The target was the DnaA N-terminal domain-containing protein from Bacillus sp. HMF5848.

Target sequence: MSVRDEREIDQEALKKIWADTLDVIERRISKPAFQTWFKDDLEVQIKNDVLCIRCIDNPFRADWLDNRYKTLIFESFRDVSGQACDVEIYSNEDKVYSFANTSQQDERDSTKHQQVAKEIQTLKNIVSDYQEKLEHLQEVVNLQAEEILNLKERVSKVET

Starting minibinder sequence: SLYMKKAFAETFAKMFAKEIFDLESTEGATVKIDDNGNFRFEKDGNILSFEDGKLIARAEKVFLTKEELDYAARLYKKYWKLQ

Backbone model:
């Protein structure tokens, strides 16, 4: 019963990649623009190889990011992660726009992006291995709990 | 409500003025907003206005193109109506 944690473990790795992506974006635009549009309260997740970016309760911010900064976000995320994910930017449950991956053709020629993709896959494998170890530990704990119950029952019979 | 519309207009003007004029702060700026959504932001000789459905920036340096200002104007009109 560990399926619940797969998404959370992927989310921790994504949060690190996103922080690095924001550092790249910060260097590529003016300080006022970065502080206005990127500094606070963007939630990110990857679903079906799409980078989903949520601007909490701010559909105006979502529309501007989608039109003005969507290509920059895509390129910066690809440079950090090695993945050419489509980018979707939305506010609440209503998605504002989706962006066709116009840089997909450019990605084919980049050795740098291939190297980062290997690093991401390595991190994913490490997370999967920890999940397996946690599941194994739970099984051991369950077996030990059964042994304790068995010992308690045996002790109860001797005391009589 | 008109209060919510004017709050949005002030926020829009300040956010975009920072990017358009490369300002670190809008402290000390004046923003005048009428009941129809026209506005004028002014700080240190940098003027951002919305008039006649157009967003007009007047400054020594303007860091958005005309196409980007036109899109921002459409976005402003859209969200002014939604307030």
């Amino acid at each position: 019963m560990s399926v619940r944690d797969e998404r959370e473990i992927d989310q921790e790795a994504l949060k690190k990649i996103w922080a690095d992506t924001l550092d790249v974006i910060e260097r590529r635009i003016s300080k006022p623009a970065f502080q206005t549009w990127f500094k606070d309260d963007l939630e990110v997740q990857i679903k079906n190889d799409v980078l989903c970016i949520r601007c909490i309760d701010n559909p105006f911010r979502a529309d501007w990011l989608d039109n003005r900064y969507k290509t920059l976000i895509f390129e910066s995320f690809r440079d950090v992660s090695g993945q050419a994910c489509d980018v979707e930017i939305y506010s609440n449950e209503d998605k504002v726009y989706s962006f066709a991956n116009t840089s997909q053709q450019d990605e084919r020629d980049s050795t740098k992006h291939q190297q980062v993709a290997k690093e991401i896959q390595t991190l994913k494998n490490i997370v999967s291995d920890y999940q397996e170890k946690l599941e194994h530990l739970q099984e051991v704990v369950n077996l030990q709990a059964e042994e304790i119950l068995n010992l308690k029952e045996r002790v109860s019979k001797v005391e009589t | 409500s008109l209060y919510m519309k004017k709050a949005f207009a002030e926020t829009f003007a300040k956010m975009f003025a920072k990017e358009i004029f490369d300002l670190e702060s809008t402290e000390g700026a004046t923003v005048k907003i009428d009941d129809n959504g026209n506005f004028r932001f002014e700080k240190d000789g940098n003027i951002l206005s919305f008039e006649d459905g157009k967003l007009i920036a007047r400054a020594e340096k303007v860091f958005l193109t005309k196409e980007e200002l036109d899109y921002a104007a459409r976005l402003y009109k859209k969200y002014w109506k939604l307030q």

However plausible they may seem, all structures and binding effects described here were computed, not measured.

The first step made the replacement Y71M in the binder's second helix, and with it the hold on the target was predicted to stay about the same. Y71 had rested against target W64 and N67. The methionine kept those contacts and also reached target R68, while binder E19 lost its hydrogen bond to W64. The aromatic ring therefore appeared dispensable, and the starting design remained the current lead.

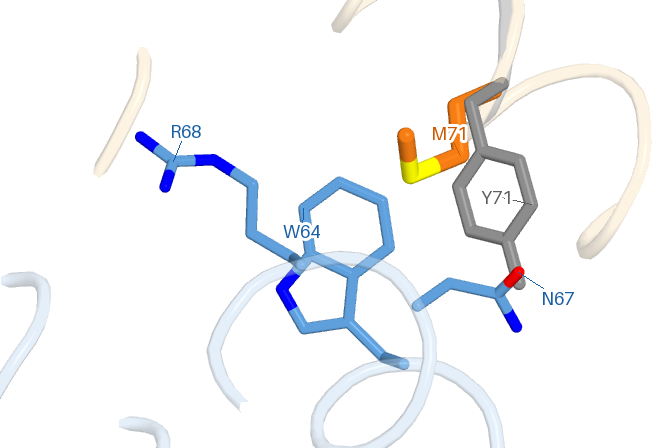
Y71M beside target W64, N67 and R68, with the old side chain in gray, the new one in orange and target residues in blue. Dashes in these pictures mark polar contacts in a single prediction; some don't hold up in repeat predictions, and the text doesn't count them.

For the F16H variant, predicted affinity was far lower than for the current lead. In the first helix, F16 had nestled against the aromatic target residues W37, F60 and W64. The histidine variant could not be placed reliably on the target and was discarded. A smaller, more polar ring probably suited this hydrophobic patch poorly.

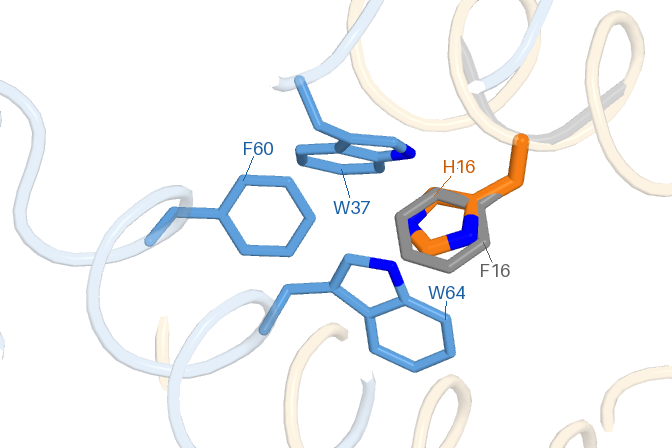
F16H, laid onto the earlier design's pose, with target W37, F60 and W64.

Where A72L was made, computed affinity fell sharply. A72, in the second helix, had presented only a methyl group to target W64, and with leucine there no dependable complex was obtained. The likely explanation was a lack of room between the helix and the tryptophan ring. Alanine was retained.

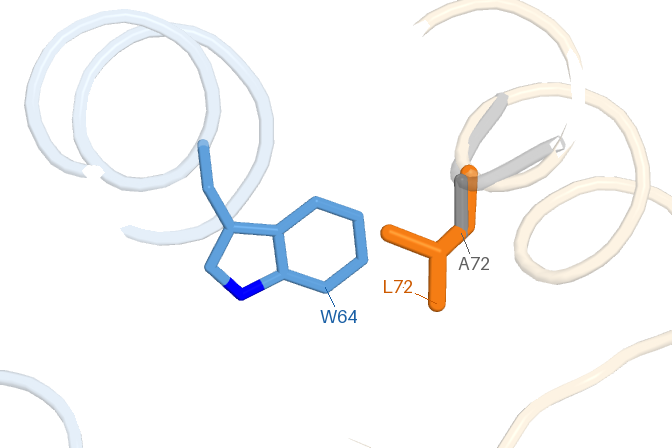
A72L, laid onto the earlier design's pose, with target W64.

The modelled grip of the L23M variant tightened, and this design became the current lead. The position lay in a binder loop, where leucine and methionine alike only grazed target P32. An unbranched, more flexible side chain may have fitted the loop better, but the contacts did not explain the gain.

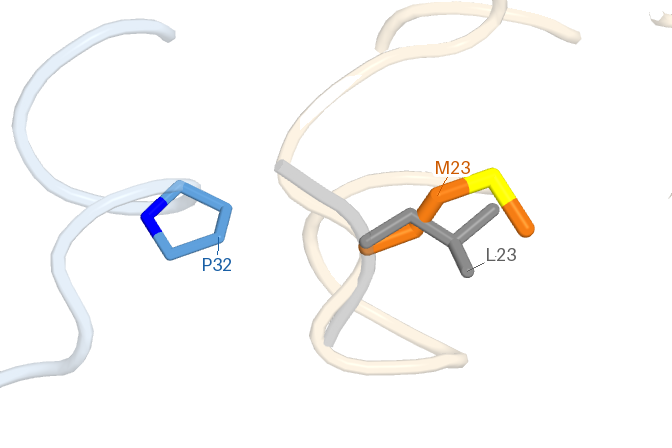
L23M near target P32, with the old binder laid onto the new pose.

The reading for K66Q, tested on the new lead, was probably no real difference in predicted affinity. Neither lysine nor glutamine at this second-helix position made lasting contact with the target, consistent with the positive charge being unimportant there. The replacement was not carried forward.

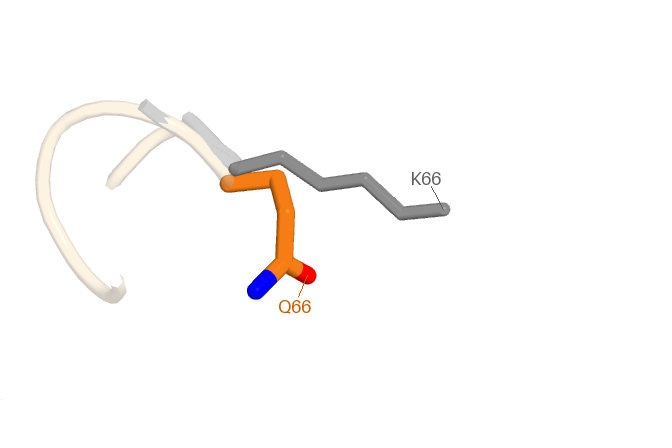
K66Q, with no target residue close enough to be drawn.

Put simply, F12M was predicted to make the binder stick less tightly. Methionine preserved the contact between this first-helix position and target F60, but binder F8 lost its own contact with F60, and binder F16 lost contact with target W37. The rigid phenylalanine ring may thus have helped to seat the neighboring aromatic side chains in a way that a flexible chain could not. F12 was kept.

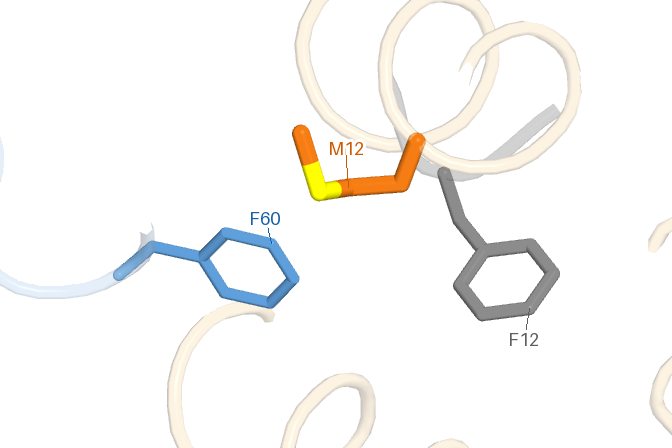
F12M with target F60.

With E19M present, the hold on the target was expected to loosen greatly. In the current lead, this first-helix glutamate lay against target A33, formed hydrogen bonds with W37, W64 and Y69, and made a salt bridge with R68. The methionine variant gave no trustworthy binding arrangement and was set aside. Methionine has a similar reach but no carboxylate, so the loss probably reflected the removal of this polar network.

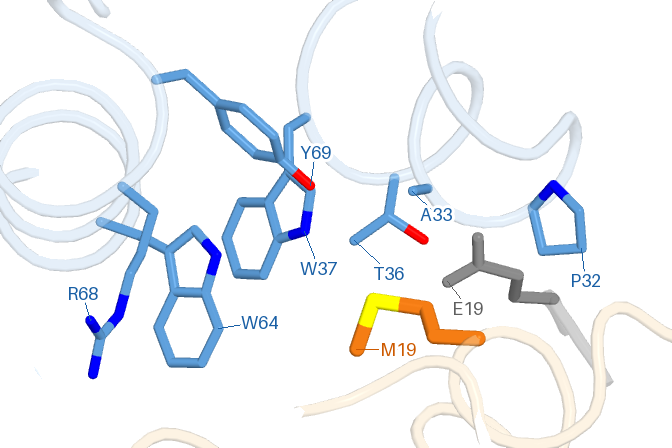
E19M with target P32, A33, T36, W37, W64, R68 and Y69.

For M15Q, computed affinity was higher than for the current lead. M15, in the first helix, had touched target T36, W37 and F60, whereas glutamine touched only T36 and W37. An amide may have been better suited to a site beside the polar threonine, although no new hydrogen bond appeared and the contacts alone did not account for the improvement. The variant, now carrying both L23M and M15Q, became the current lead.

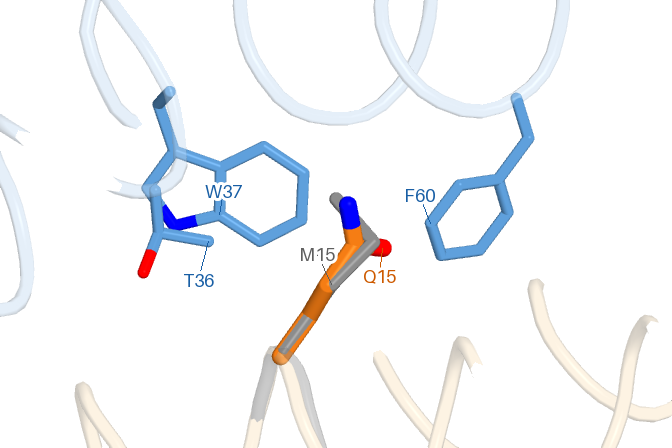
M15Q with target T36, W37 and F60, the old binder laid onto the new pose.

Where K18R was introduced, predicted affinity was essentially preserved. Lysine at this first-helix position only brushed target P32 and T36, and arginine did the same. The exchange kept a long, positively charged side chain at the margin of the interface and added no interaction. The lead retained K18.

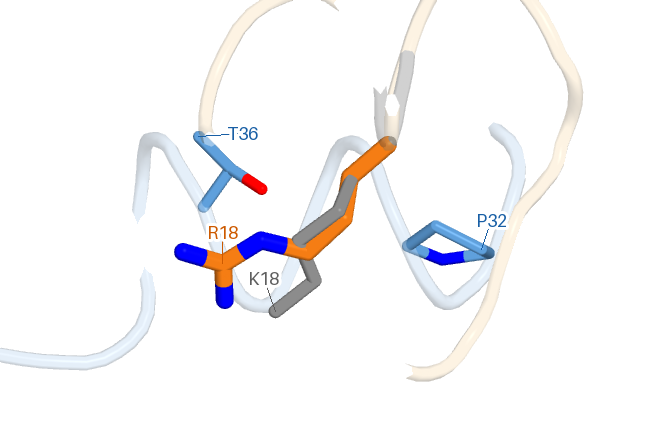
K18R with target P32 and T36.

The grip of the E68D variant neither tightened nor loosened appreciably in the model. Binder E68, in the second helix, had both lain against target R68 and formed a salt bridge with it. The shorter aspartate gave up the packing but kept the salt bridge, suggesting that side-chain length mattered little as long as the charges could pair. The current lead was unchanged.

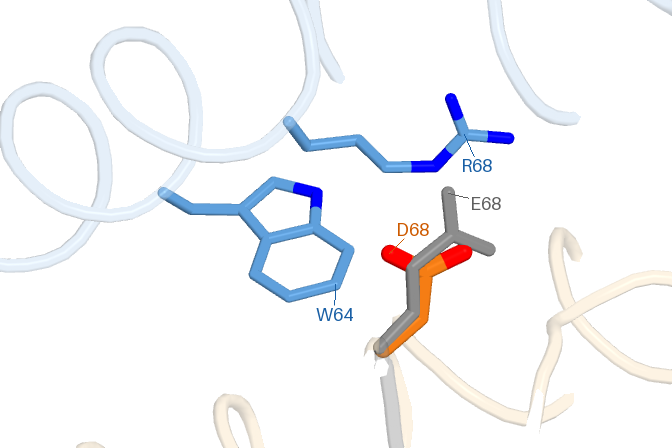
E68D with target W64 and R68, the old binder laid onto the new pose.

For D22L, the computed result pointed to no real change in affinity. The loop aspartate had rested on target P32, while leucine made only glancing contact with S30 and P32. The added hydrophobic surface apparently found little to bury itself against at this edge of the site, and the replacement was not adopted.

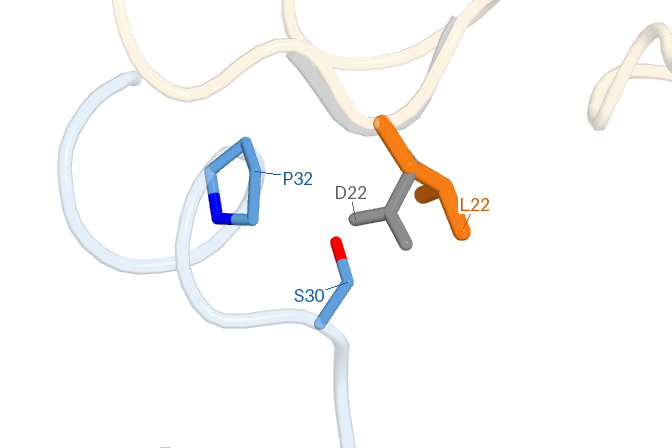
D22L with target S30 and P32.

In short, L75F was predicted to make the binder stick far less tightly. L75 had projected from the second helix to meet target F60, D63 and W64. With phenylalanine, the binder's position on the target could not be established. Both residues are hydrophobic, so shape was the probable cause, with the larger, flat ring failing to fit where leucine had. L75 stayed in the lead.

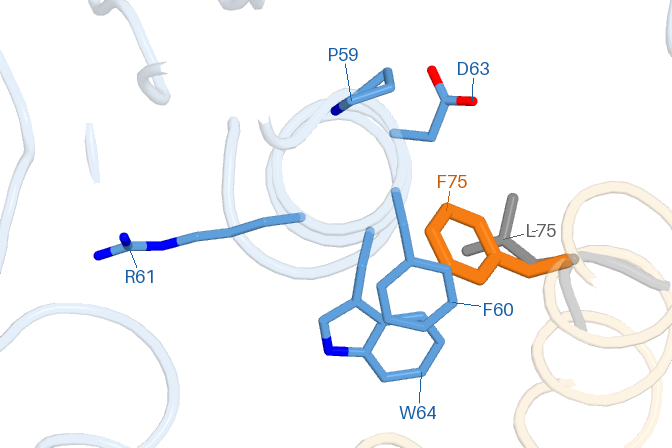
L75F, laid onto the earlier design's pose, with target P59, F60, R61, D63 and W64.

Once L64Y was present, the modelled hold on the target loosened markedly. Tyrosine at this binder loop position still contacted target W64, as leucine had, but the surrounding interactions changed. Binder E19 gained contact with target P32 while losing its hydrogen bond to W64 and its salt bridge with R68, and binder Q15 lost contact with target W37. The bulkier ring seemed to have disturbed the way the first helix met the target, and the variant was dropped.

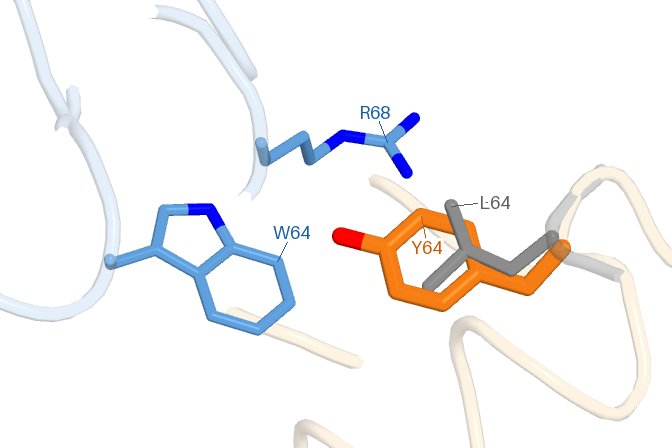
L64Y with target W64 and R68, the old binder laid onto the new pose.

For E19L, predicted affinity was far below that of the current lead. The glutamate had again been touching target A33 and making polar bonds to W37, W64, Y69 and R68, and its replacement left no credible model of the complex. Leucine thus fared like methionine. The shared result supported the inference that this site, despite its aromatic surroundings, needed a charged hydrogen-bond acceptor. E19 was kept.

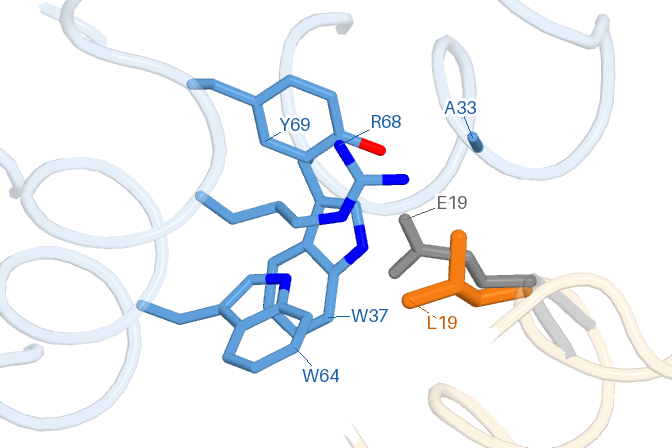
E19L, laid onto the earlier design's pose, with target A33, W37, W64, R68 and Y69.

Where E24A was made, computed affinity dropped steeply. The loop glutamate had only skimmed target K31 and P32, and alanine made no persistent contact. The binder also shifted on the target: its F8 left target F60, its Q15 left W37, and its Y79 lost a hydrogen bond to the backbone of P59. Attraction to K31 or an influence on loop shape may have helped E24 orient the binder, but its faint direct contacts did not explain so large an effect. The lead retained E24.

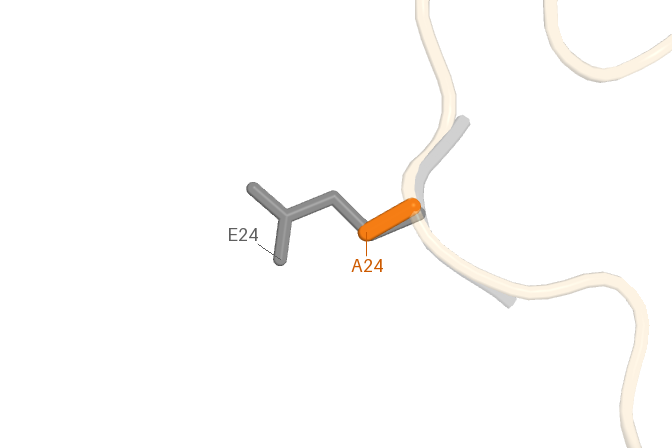
E24A, with the old binder laid onto the new pose and no target residue close enough to be drawn.

The predicted grip of the K81R variant was about the same as that of the current lead. This position lay toward the end of the second helix, where neither lysine nor arginine consistently engaged the target. The guanidinium group found no partner there, and the replacement was not kept.

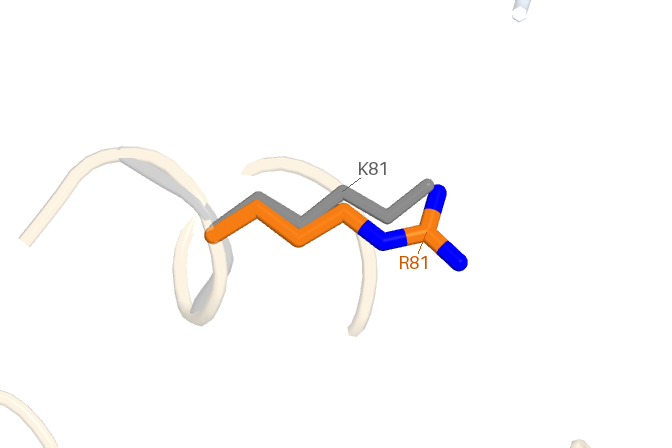
K81R, with the old binder laid onto the new pose and no target residue close enough to be drawn.

The reading for A72I was a large loss of predicted affinity. As with leucine, replacing the alanine that faced target W64 left the binding geometry unresolved. Isoleucine is also less favorable in a helix than alanine, but the similar result for the helix-friendly leucine made excess bulk the simpler explanation. A72 remained in place.

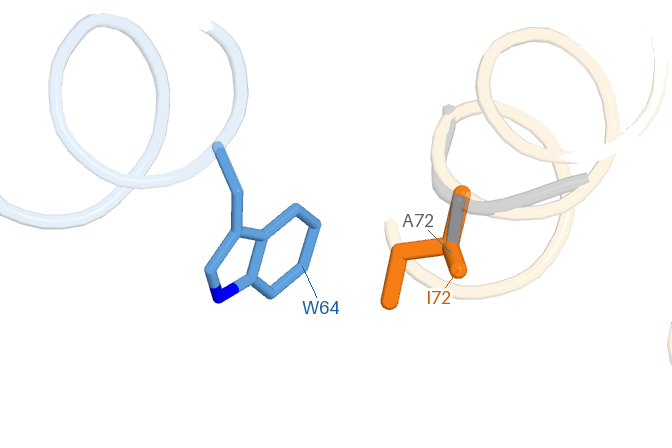
A72I, laid onto the earlier design's pose, with target W64.

Put plainly, K81N was expected to leave the binder sticking much as before. Asparagine, like lysine, had no stable contact with the target. Together with the arginine result, this suggested that neither charge nor length mattered much at this position. The current lead was unchanged.

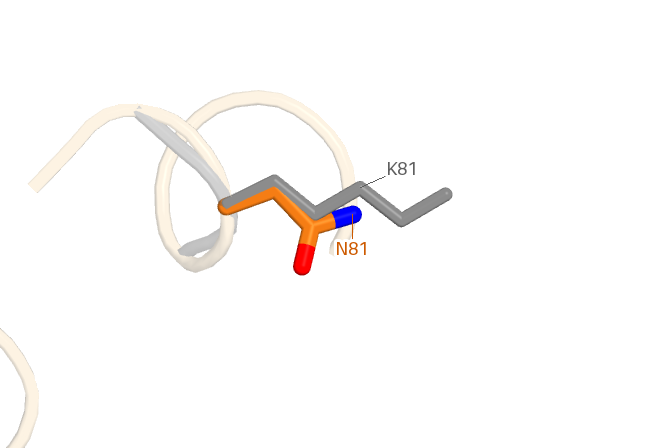
K81N, with the old binder laid onto the new pose and no target residue close enough to be drawn.

The best design overall carried L23M and M15Q. It was predicted to bind far better than the starting design, and its interface was modelled with confidence.

Final sequence: SLYMKKAFAETFAKQFAKEIFDMESTEGATVKIDDNGNFRFEKDGNILSFEDGKLIARAEKVFLTKEELDYAARLYKKYWKLQ

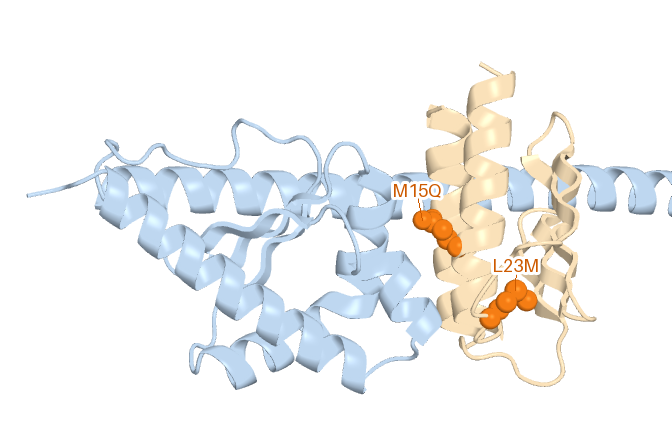
The whole final complex, with the target in pale blue, the binder in pale orange and the side chains that differ from the start as orange spheres.

Taken together, the predictions favored a closely fitted hydrophobic surface over target W37, F60 and W64. The binder supplied it with phenylalanines at positions 8, 12 and 16, leucines at 64 and 75, and a small alanine at 72. They equally favored glutamate at binder position 19, where it could accept hydrogen bonds from target W37, W64 and Y69 and pair with R68. Around this center, an acidic residue of either length at binder position 68 met target R68, and tyrosine or methionine at 71 covered W64 and N67. Binder K78 formed a salt bridge with target D63, and Y79 hydrogen-bonded to D63 and the P59 backbone, although these binder residues, like F8, were never varied.

Toward target P32 and T36, the predictions preferred glutamine at binder position 15, methionine at 23 and the original glutamate at 24, for reasons the contacts left uncertain. Binder positions 18, 22, 66 and 81 tolerated the replacements tried. The changes to avoid, by these predictions, were added bulk at binder positions 64, 72 and 75, exchange of phenylalanine for a flexible chain at 12 or a polar ring at 16, a hydrophobic residue at 19, and truncation of E24.